# Reading an antibody interface with a GAF domain

The target is a GAF domain-containing protein from Alteromonadaceae, and the binder is an antibody Fv.

Target sequence: MEVGIKFPDFPKNETDRLLALYKLDILDTAPEARFDYITKKVKKYFDVSYVLVTIIDKERQWFKSCQGIELSETSRDISFCGHAINYNNIFYVPNALADERFFDNPLVLNEPYVRFYAGVPLIIFGEYAIGTLCLIDDQPRVLSDADLDMLQEFANMVIFEIEQREVERAKHP

Starting design: VH: EVQLVESGGGLIQPGGSLRLSCAASGLDLEFYLMHWVRQAPGKGLEWVSVLINEDDGYYADSVKGRFTISRNNSKNTLYLQMNSLRAEDTAIYYCARLLTTNIPSWGQGTLVTVSS VL: DIQMTQSPSSVSASVGDRVTITCRASQGIYDRLAWYQQKPGKAPQLLIYAASNLASGVPPRFSGSGSGTDFTLTITSLQPEDFASYYCQQGKAGRPVTFGGGTKVEIK

Modelled complex:
């Protein structure tokens, strides 16, 4: 219970977003190489502490792929990714201690002591932001325009794998 | 500056095999989705394949089971192994970084002719 | 696969003319469409990405519009260097990339 922290807003299309998410049948599934190879490449490229493919459910942030940390989920209310899915572009916090939304967030004040966050919303079917590909570090960071472009490219790979997974699933009910 | 240089094209008989190479500079292939696209003489562009990871390729139905896309990261080179070639595989083959949200990169192409 | 129907297949036009080329996707692709120009013996070159964004160095006489299934490339005042073939490309994530059949823009 954290008085004063900024909880994420709900997207305008939240009801349809959740329907699209649940149709993917991706929540609470086992890890898949198709996502883990991407998060491993991303961690190698950016050399950050944590890289995640996150899924934003109604009340939780669930992790489809994790590099650098072993967690399965957190509350949506304290998540950075819960904020990120409200944007069409990269959501970027170079120093969480200097950000009025996050300076008192439990993930900033306690382990893992988040300082840097950059998350690209995973916009599925060009419409629904179901989660993010995100970078997290315990040190502040500044990303160049080239870095932002690369993070978007990696997110496009994740989107491709999610949509291809759905195509394959539809062929084999 | 990004440069993609295709090689390995030539004349081959039906049923033969050929391996195309695409050497990259200014771009580290490990981190990008790379595609093969072909263009038969006087025809339009046809997507052939994309490489997602080292061994995870996706293919057009017309080439599935006959073509294999791969990459050697230490040589920064993309490959297309083409087996059981048919006359309809005759085309200029391009390697490309294809995007609809950012600037693509294309090679100059290499010609493959499949003829008796 | 997503089919891209491009029309017309060719157009004869004069310098200064307005030329319009259309692409229709067999299913919704949002704004995931690119337009290319190709001259004989050359690789395709990008004109428009994400349906409406001009690539660097492309003259403002080129414009793209549309979303969903119907897309348009417009050249507002045709120049001598614009006589070429034009292709649309869809790149909707999770689908194979496909190209339109092409439009040859010819002088006269």

Nothing here has been made or tested; structures and binding effects alike are predictions. Binder residues are marked HC (heavy chain) or LC (light chain) and numbered sequentially along each chain; unmarked residues belong to the target.

The starting design sits mainly on helices. In CDR-H1, HC E30 pairs with K44, HC F31 lies against Y45 and F154, and HC Y32 and HC L33 cover M150 and M157. CDR-H2 spans Y37 and F160, while CDR-H3 reaches E153. LC Y30 meets the loop around F125, and LC A93 touches I159.

Each mutant is compared with the reference, the best design so far, initially this one.

## 1. HC N53->G and HC Y58->F

In CDR-H2, HC N53 rests against Y37, while HC Y58 hydrogen-bonds to R34 and contacts F160 and Q164. The pair is computed to be strongly unfavorable. The mutant cannot be placed reliably, so its contacts are unknown. Glycine removes a side chain and phenylalanine a hydroxyl; either loss could matter.

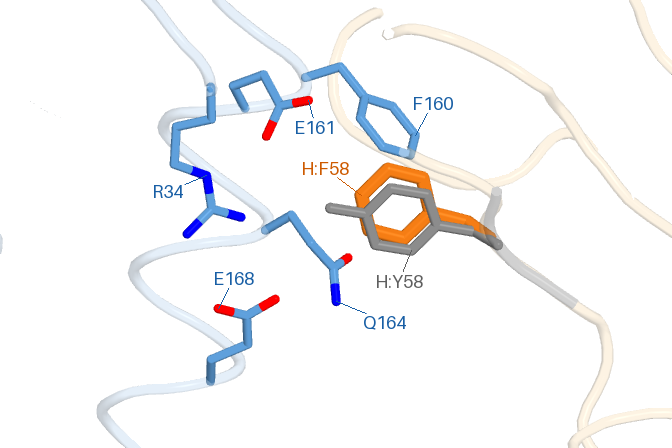
HC Y58->F near R34, F160, E161, Q164 and E168, with old side chains gray, new ones orange and target residues blue. Only one of the repeated predictions is pictured each time, with dashes for its possible hydrogen bonds; only those that persist from model to model count as bonds in the text.

## 2. HC V50->W and HC E54->D

Also in CDR-H2, HC V50 grazes F160 and HC E54 has no lasting partner. The modelled interface improves, and this becomes the reference. The tryptophan lies against F160, and the aspartate hydrogen-bonds to Y37 through both backbone and side chain, although HC L33 leaves M157. Added aromatic contact, a better-placed carboxylate or both may be responsible.

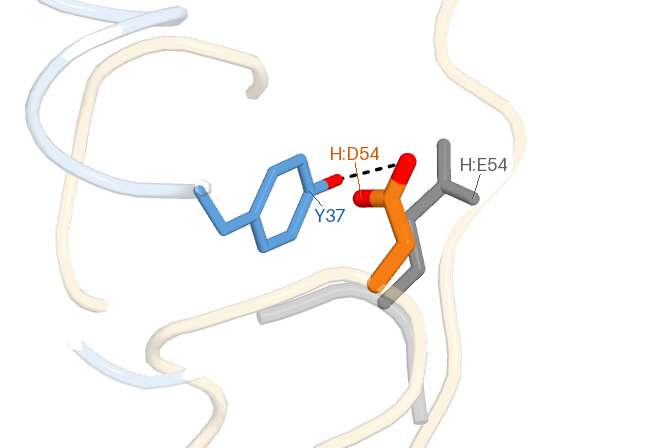
HC E54->D beside Y37.

## 3. HC T100->K and LC A93->F

HC T100 in CDR-H3 hydrogen-bonds to N156, and LC A93 in CDR-L3 brushes I159 and E163. This mutant is inferior by the score. The phenylalanine reaches N156 and I159, but the lysine only skims E153 and N156. The added bulk may not repay the lost hydrogen bond.

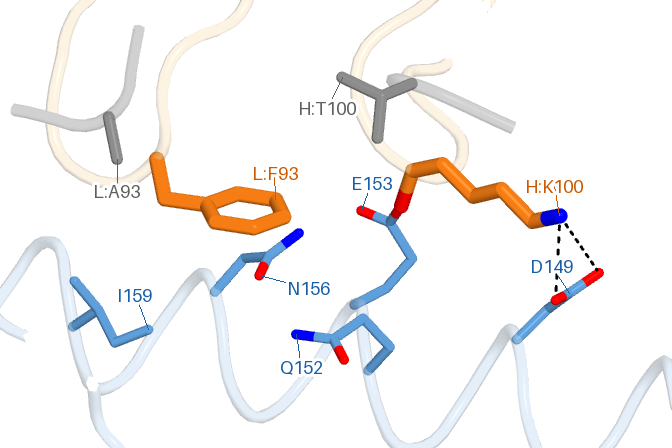
LC A93->F and HC T100->K near D149, Q152, E153, N156 and I159, with the old binder laid onto the new pose.

## 4. HC D54->N and LC A93->L

HC D54 hydrogen-bonds to Y37, and LC A93 lightly contacts I159 and E163. The change is predicted to be deleterious. Leucine meets both neighbors more fully, but asparagine lets go of Y37, perhaps because an amide accepts hydrogen bonds less strongly than a carboxylate.

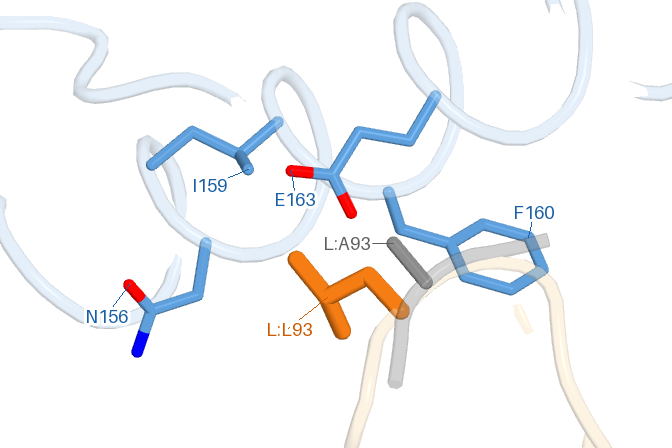
LC A93->L among N156, I159, F160 and E163.

## 5. LC Y30->Q and LC G91->A

LC Y30 in CDR-L1 now only grazes G126, and LC G91 in CDR-L3 has no steady partner. The edits are computed to be favorable and are carried forward. Neither new residue holds the target, but HC T100 gains a hydrogen bond to E153. The effect may be indirect, through how the loops settle.

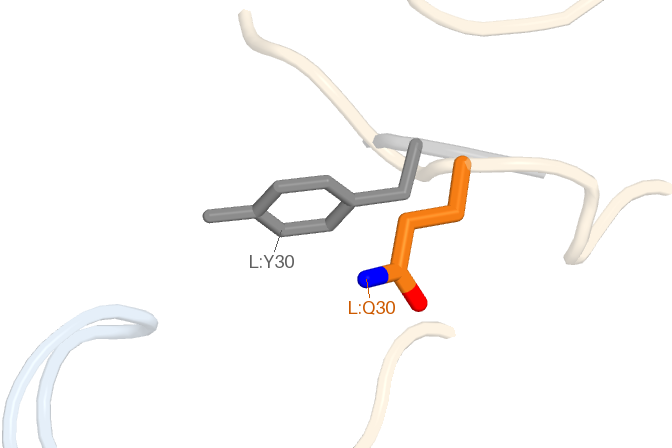
LC Y30->Q, with the old binder laid onto the new pose and no target residue close enough to draw.

## 6. HC W50->V and LC G94->L

HC W50 lies against F160, while LC G94 in CDR-L3 skims N156, I159, F160 and E163. Superior by the score, this mutant becomes the reference. The pose shifts: the restored valine makes no steady contact, and the leucine covers M157 and F160. HC L33 regains M157 and HC T100 bonds to N156, while HC I52 loses contacts. Leucine plausibly takes over the nonpolar patch from the heavy chain.

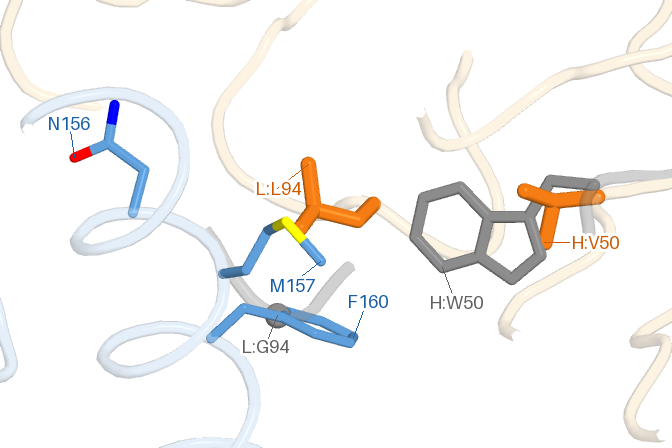
LC G94->L and HC W50->V near N156, M157 and F160, with the old binder laid onto the new pose.

## 7. HC L33->N and LC Q30->Y

HC L33 sits against M157, and in this pose LC Q30 touches G126. The modelled interface deteriorates. Tyrosine reaches F125 and hydrogen-bonds to the G126 backbone, but asparagine only brushes K41 and M157, and LC K92 loses a salt bridge with E163. These losses may outweigh the gain in this setting.

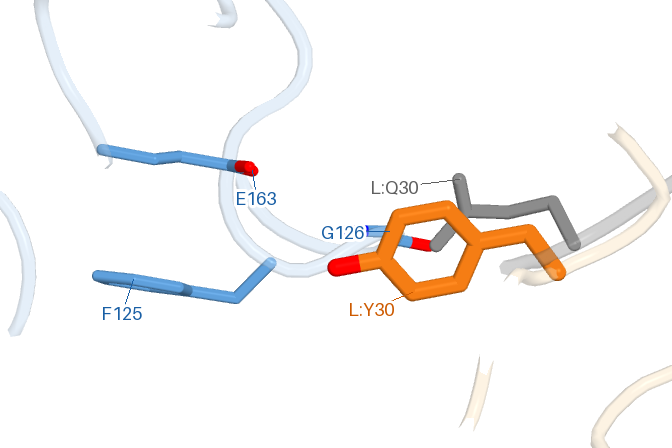
LC Q30->Y near F125, G126 and E163.

## 8. HC L99->P and LC R95->I

HC L99 in CDR-H3 rests against E153. LC R95 in CDR-L3 lies along F160 and forms a salt bridge with E161, despite the like charge of R34 nearby. The result is computed to be unfavorable. In a shifted pose, isoleucine keeps only F160, proline makes slight contact with D149 and E153, and HC T100 loses its hydrogen bonds. Both the missing charge and a proline-distorted loop are plausible causes.

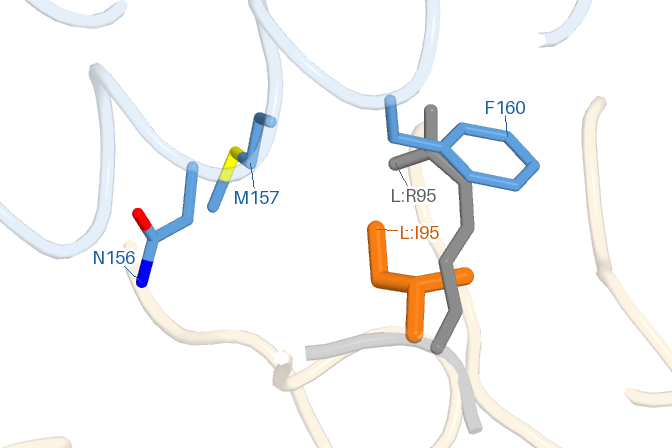
LC R95->I near N156, M157 and F160, with the old binder laid onto the new pose.

## 9. HC F31->M and HC N53->I

HC F31 nestles against K44 and Y45, and HC N53 against Y37. These edits are predicted to be highly deleterious, and no dependable pose emerges. Flexible methionine may replace a flat ring poorly, or branched isoleucine may not suit the CDR-H2 turn.

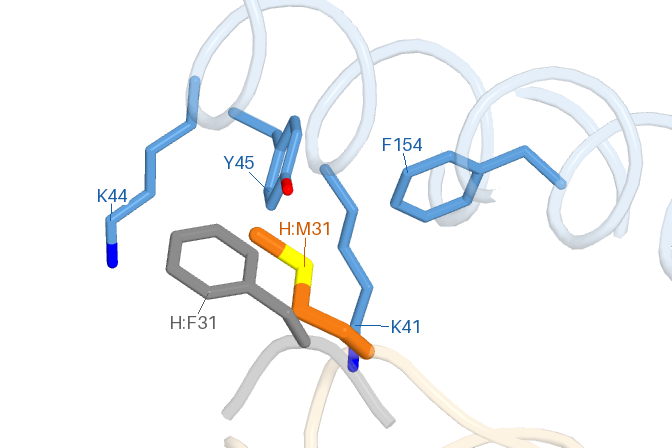
HC F31->M among K41, K44, Y45 and F154.

## 10. HC Y32->V, HC L33->E, LC L94->Y and LC R95->S

HC Y32 covers M150, HC L33 and LC L94 share M157, and both light-chain residues touch F160, with LC R95 also bridging to E161. The mutant is far inferior by the score. Valine and glutamate keep the methionine contacts, and tyrosine trades M157 for a hydrogen bond to E161. Serine scarcely reaches F160, and hydrogen bonds to N156 disappear. The lost salt bridge and a charge against nonpolar M157 may both cost.

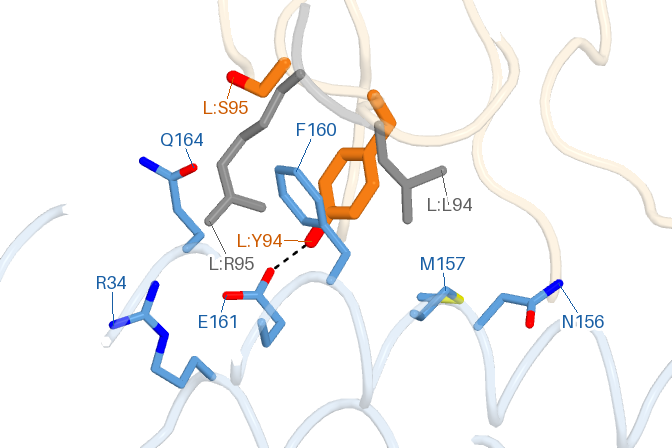
LC L94->Y and LC R95->S near R34, N156, M157, F160, E161 and Q164.

## 11. HC N102->D and LC R95->L

HC N102 in CDR-H3 hydrogen-bonds to D149, and LC R95 engages F160 and E161. The modelled interface deteriorates sharply. The new aspartate faces the negative D149, while leucine retains F160 but cannot pair with E161. Together they probably add a repulsion and remove an attraction.

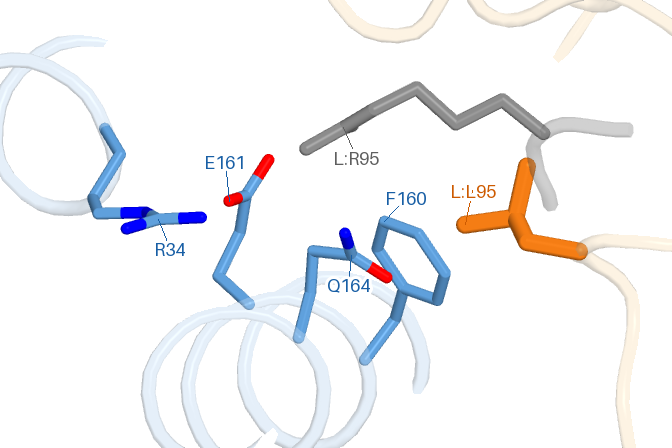
LC R95->L near R34, F160, E161 and Q164.

## 12. HC F31->V, HC Y32->V, LC R32->Q and LC R95->L

The two heavy-chain rings contact K44, Y45 and M150. LC R32 in CDR-L1 hydrogen-bonds to N156, and LC R95 holds F160 and E161. The combination is computed to be very unfavorable, with no trustworthy placement. Removing two rings and two positive charges together leaves the cause unresolved.

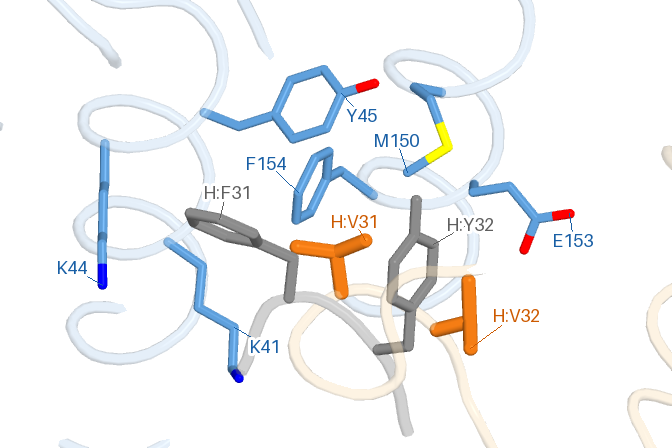
HC F31->V and HC Y32->V near K41, K44, Y45, M150, E153 and F154.

## 13. LC L94->V and LC R95->M

LC L94 spans M157 and F160, and LC R95 lies across F160 to reach E161. Predicted binding is much weaker. Valine keeps only F160; methionine touches F160 and Q164 but makes no salt bridge. HC T100 loses its hydrogen bonds, and HC D56 now sits near the like-charged E161. Arginine's length without its charge seems insufficient, though the shorter valine may share the blame.

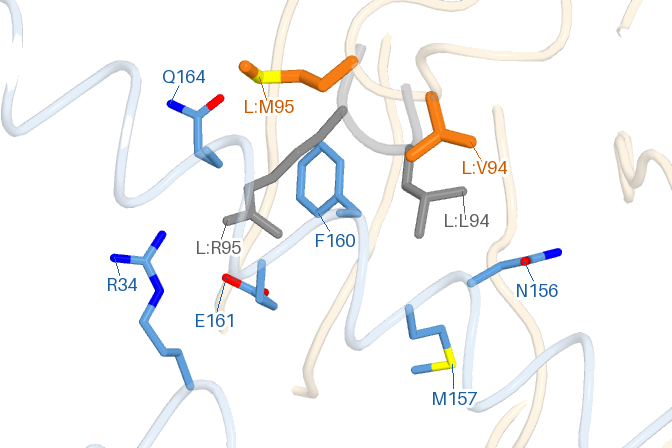
LC R95->M and LC L94->V near R34, N156, M157, F160, E161 and Q164.

## 14. HC E30->L and HC F31->Y

HC E30 forms a salt bridge with K44 and a backbone hydrogen bond to K41, while HC F31 contacts K44 and Y45. By the score, the mutant is greatly inferior, and its pose is uncertain. Leucine cannot pair with lysine, and the added hydroxyl may crowd the ring's site.

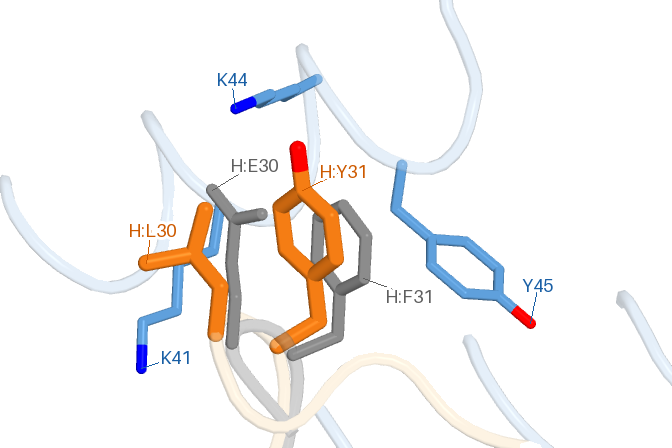
HC F31->Y and HC E30->L near K41, K44 and Y45, with the mutant laid onto the earlier pose.

## 15. HC L33->N, LC Q30->Y, LC A93->N and LC P96->S

HC L33 contacts M157 and LC Q30 contacts G126. In CDR-L3, LC A93 grazes F160 and LC P96 has no steady partner. The set is predicted to be beneficial and becomes the reference. HC N33 skims M157 and LC Y30 covers F125 and G126. LC R32 trades N156 for a salt bridge with E163, which LC K92 gives up, and LC R95 adds one with E168.

Mutant 7 carried the first two edits on the same reference, so the CDR-L3 pair makes the difference. Neither LC N93 nor LC S96 gains a contact; they may instead reshape the loop and reposition the arginines.

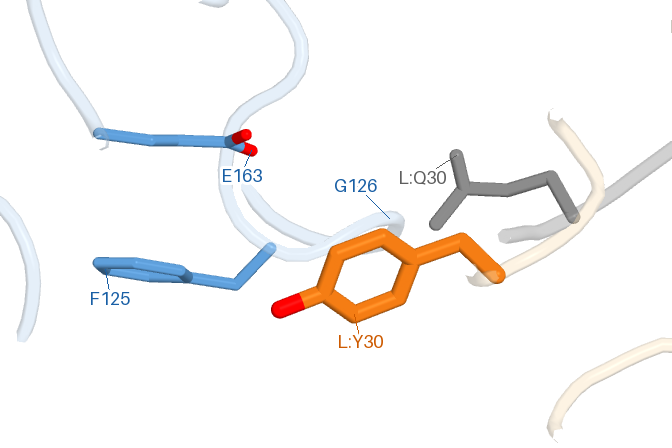
LC Q30->Y near F125, G126 and E163.

## 16. HC E30->R, HC F31->L, HC T101->I and LC R32->H

HC E30 and HC F31 hold K41, K44 and Y45. HC T101 in CDR-H3 touches Q152 and hydrogen-bonds to E153 and the D149 backbone, while LC R32 pairs with E163. The edits are computed to be strongly unfavorable, and the model finds no convincing pose. Arginine would face two lysines, and a ring, a hydroxyl and a dependable positive charge all go, so any could contribute.

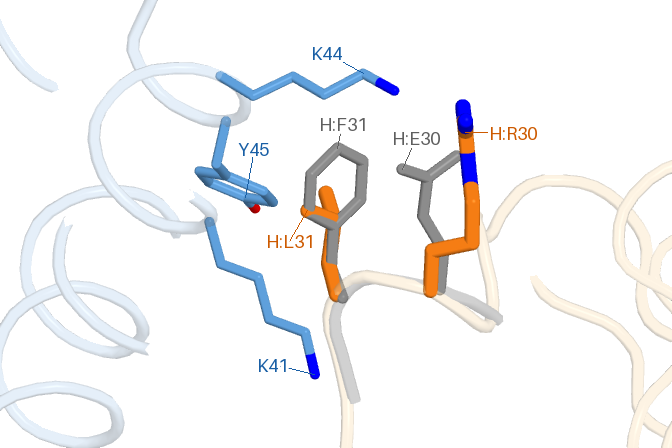
HC F31->L and HC E30->R near K41, K44 and Y45, with the mutant laid onto the earlier pose.

## What the target wants

Mutant 15 is the best overall, far superior to the start by the score, with a confidently predicted interface. It retains HC L33->N, HC E54->D, LC G91->A, LC A93->N, LC G94->L and LC P96->S.

Final design: VH: EVQLVESGGGLIQPGGSLRLSCAASGLDLEFYNMHWVRQAPGKGLEWVSVLINDDDGYYADSVKGRFTISRNNSKNTLYLQMNSLRAEDTAIYYCARLLTTNIPSWGQGTLVTVSS VL: DIQMTQSPSSVSASVGDRVTITCRASQGIYDRLAWYQQKPGKAPQLLIYAASNLASGVPPRFSGSGSGTDFTLTITSLQPEDFASYYCQQAKNLRSVTFGGGTKVEIK

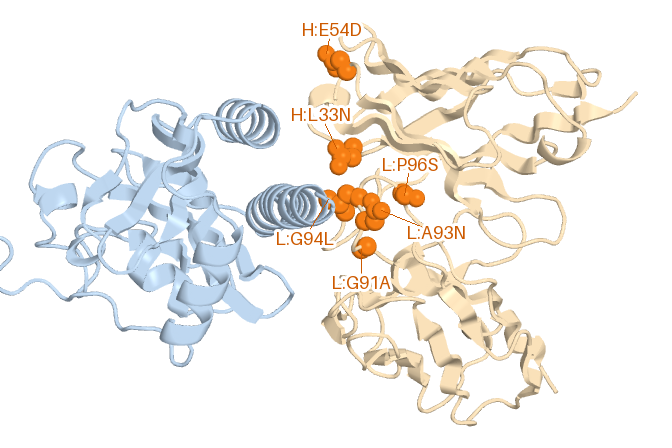
The whole final complex, with the target pale blue, the binder pale orange and side chains that differ from the start as orange spheres.

Edits always came in groups, so preferences at single positions are inferences. Around Y37, K41, K44 and Y45, the predictions favor an acid at HC E30, a phenyl ring at HC F31 and a small amide at HC N53. Every mutant altering any of these lacks a reliable pose.

Along the helix from D149 to E168, they favor nonpolar cover from HC Y32 over M150, HC L99 against E153 and LC L94 over M157 and F160. Small hydroxyl side chains at HC T100 and HC T101 suit E153 and its polar neighbors. The acidic end calls for long, positive side chains: LC R32 for E163, and LC R95 for E161 and E168.

The predictions argue against stripping those charges, placing an acid beside D149 or a base beside K44, and adding hydrophobic bulk at LC A93 at the expense of hydrogen bonds elsewhere.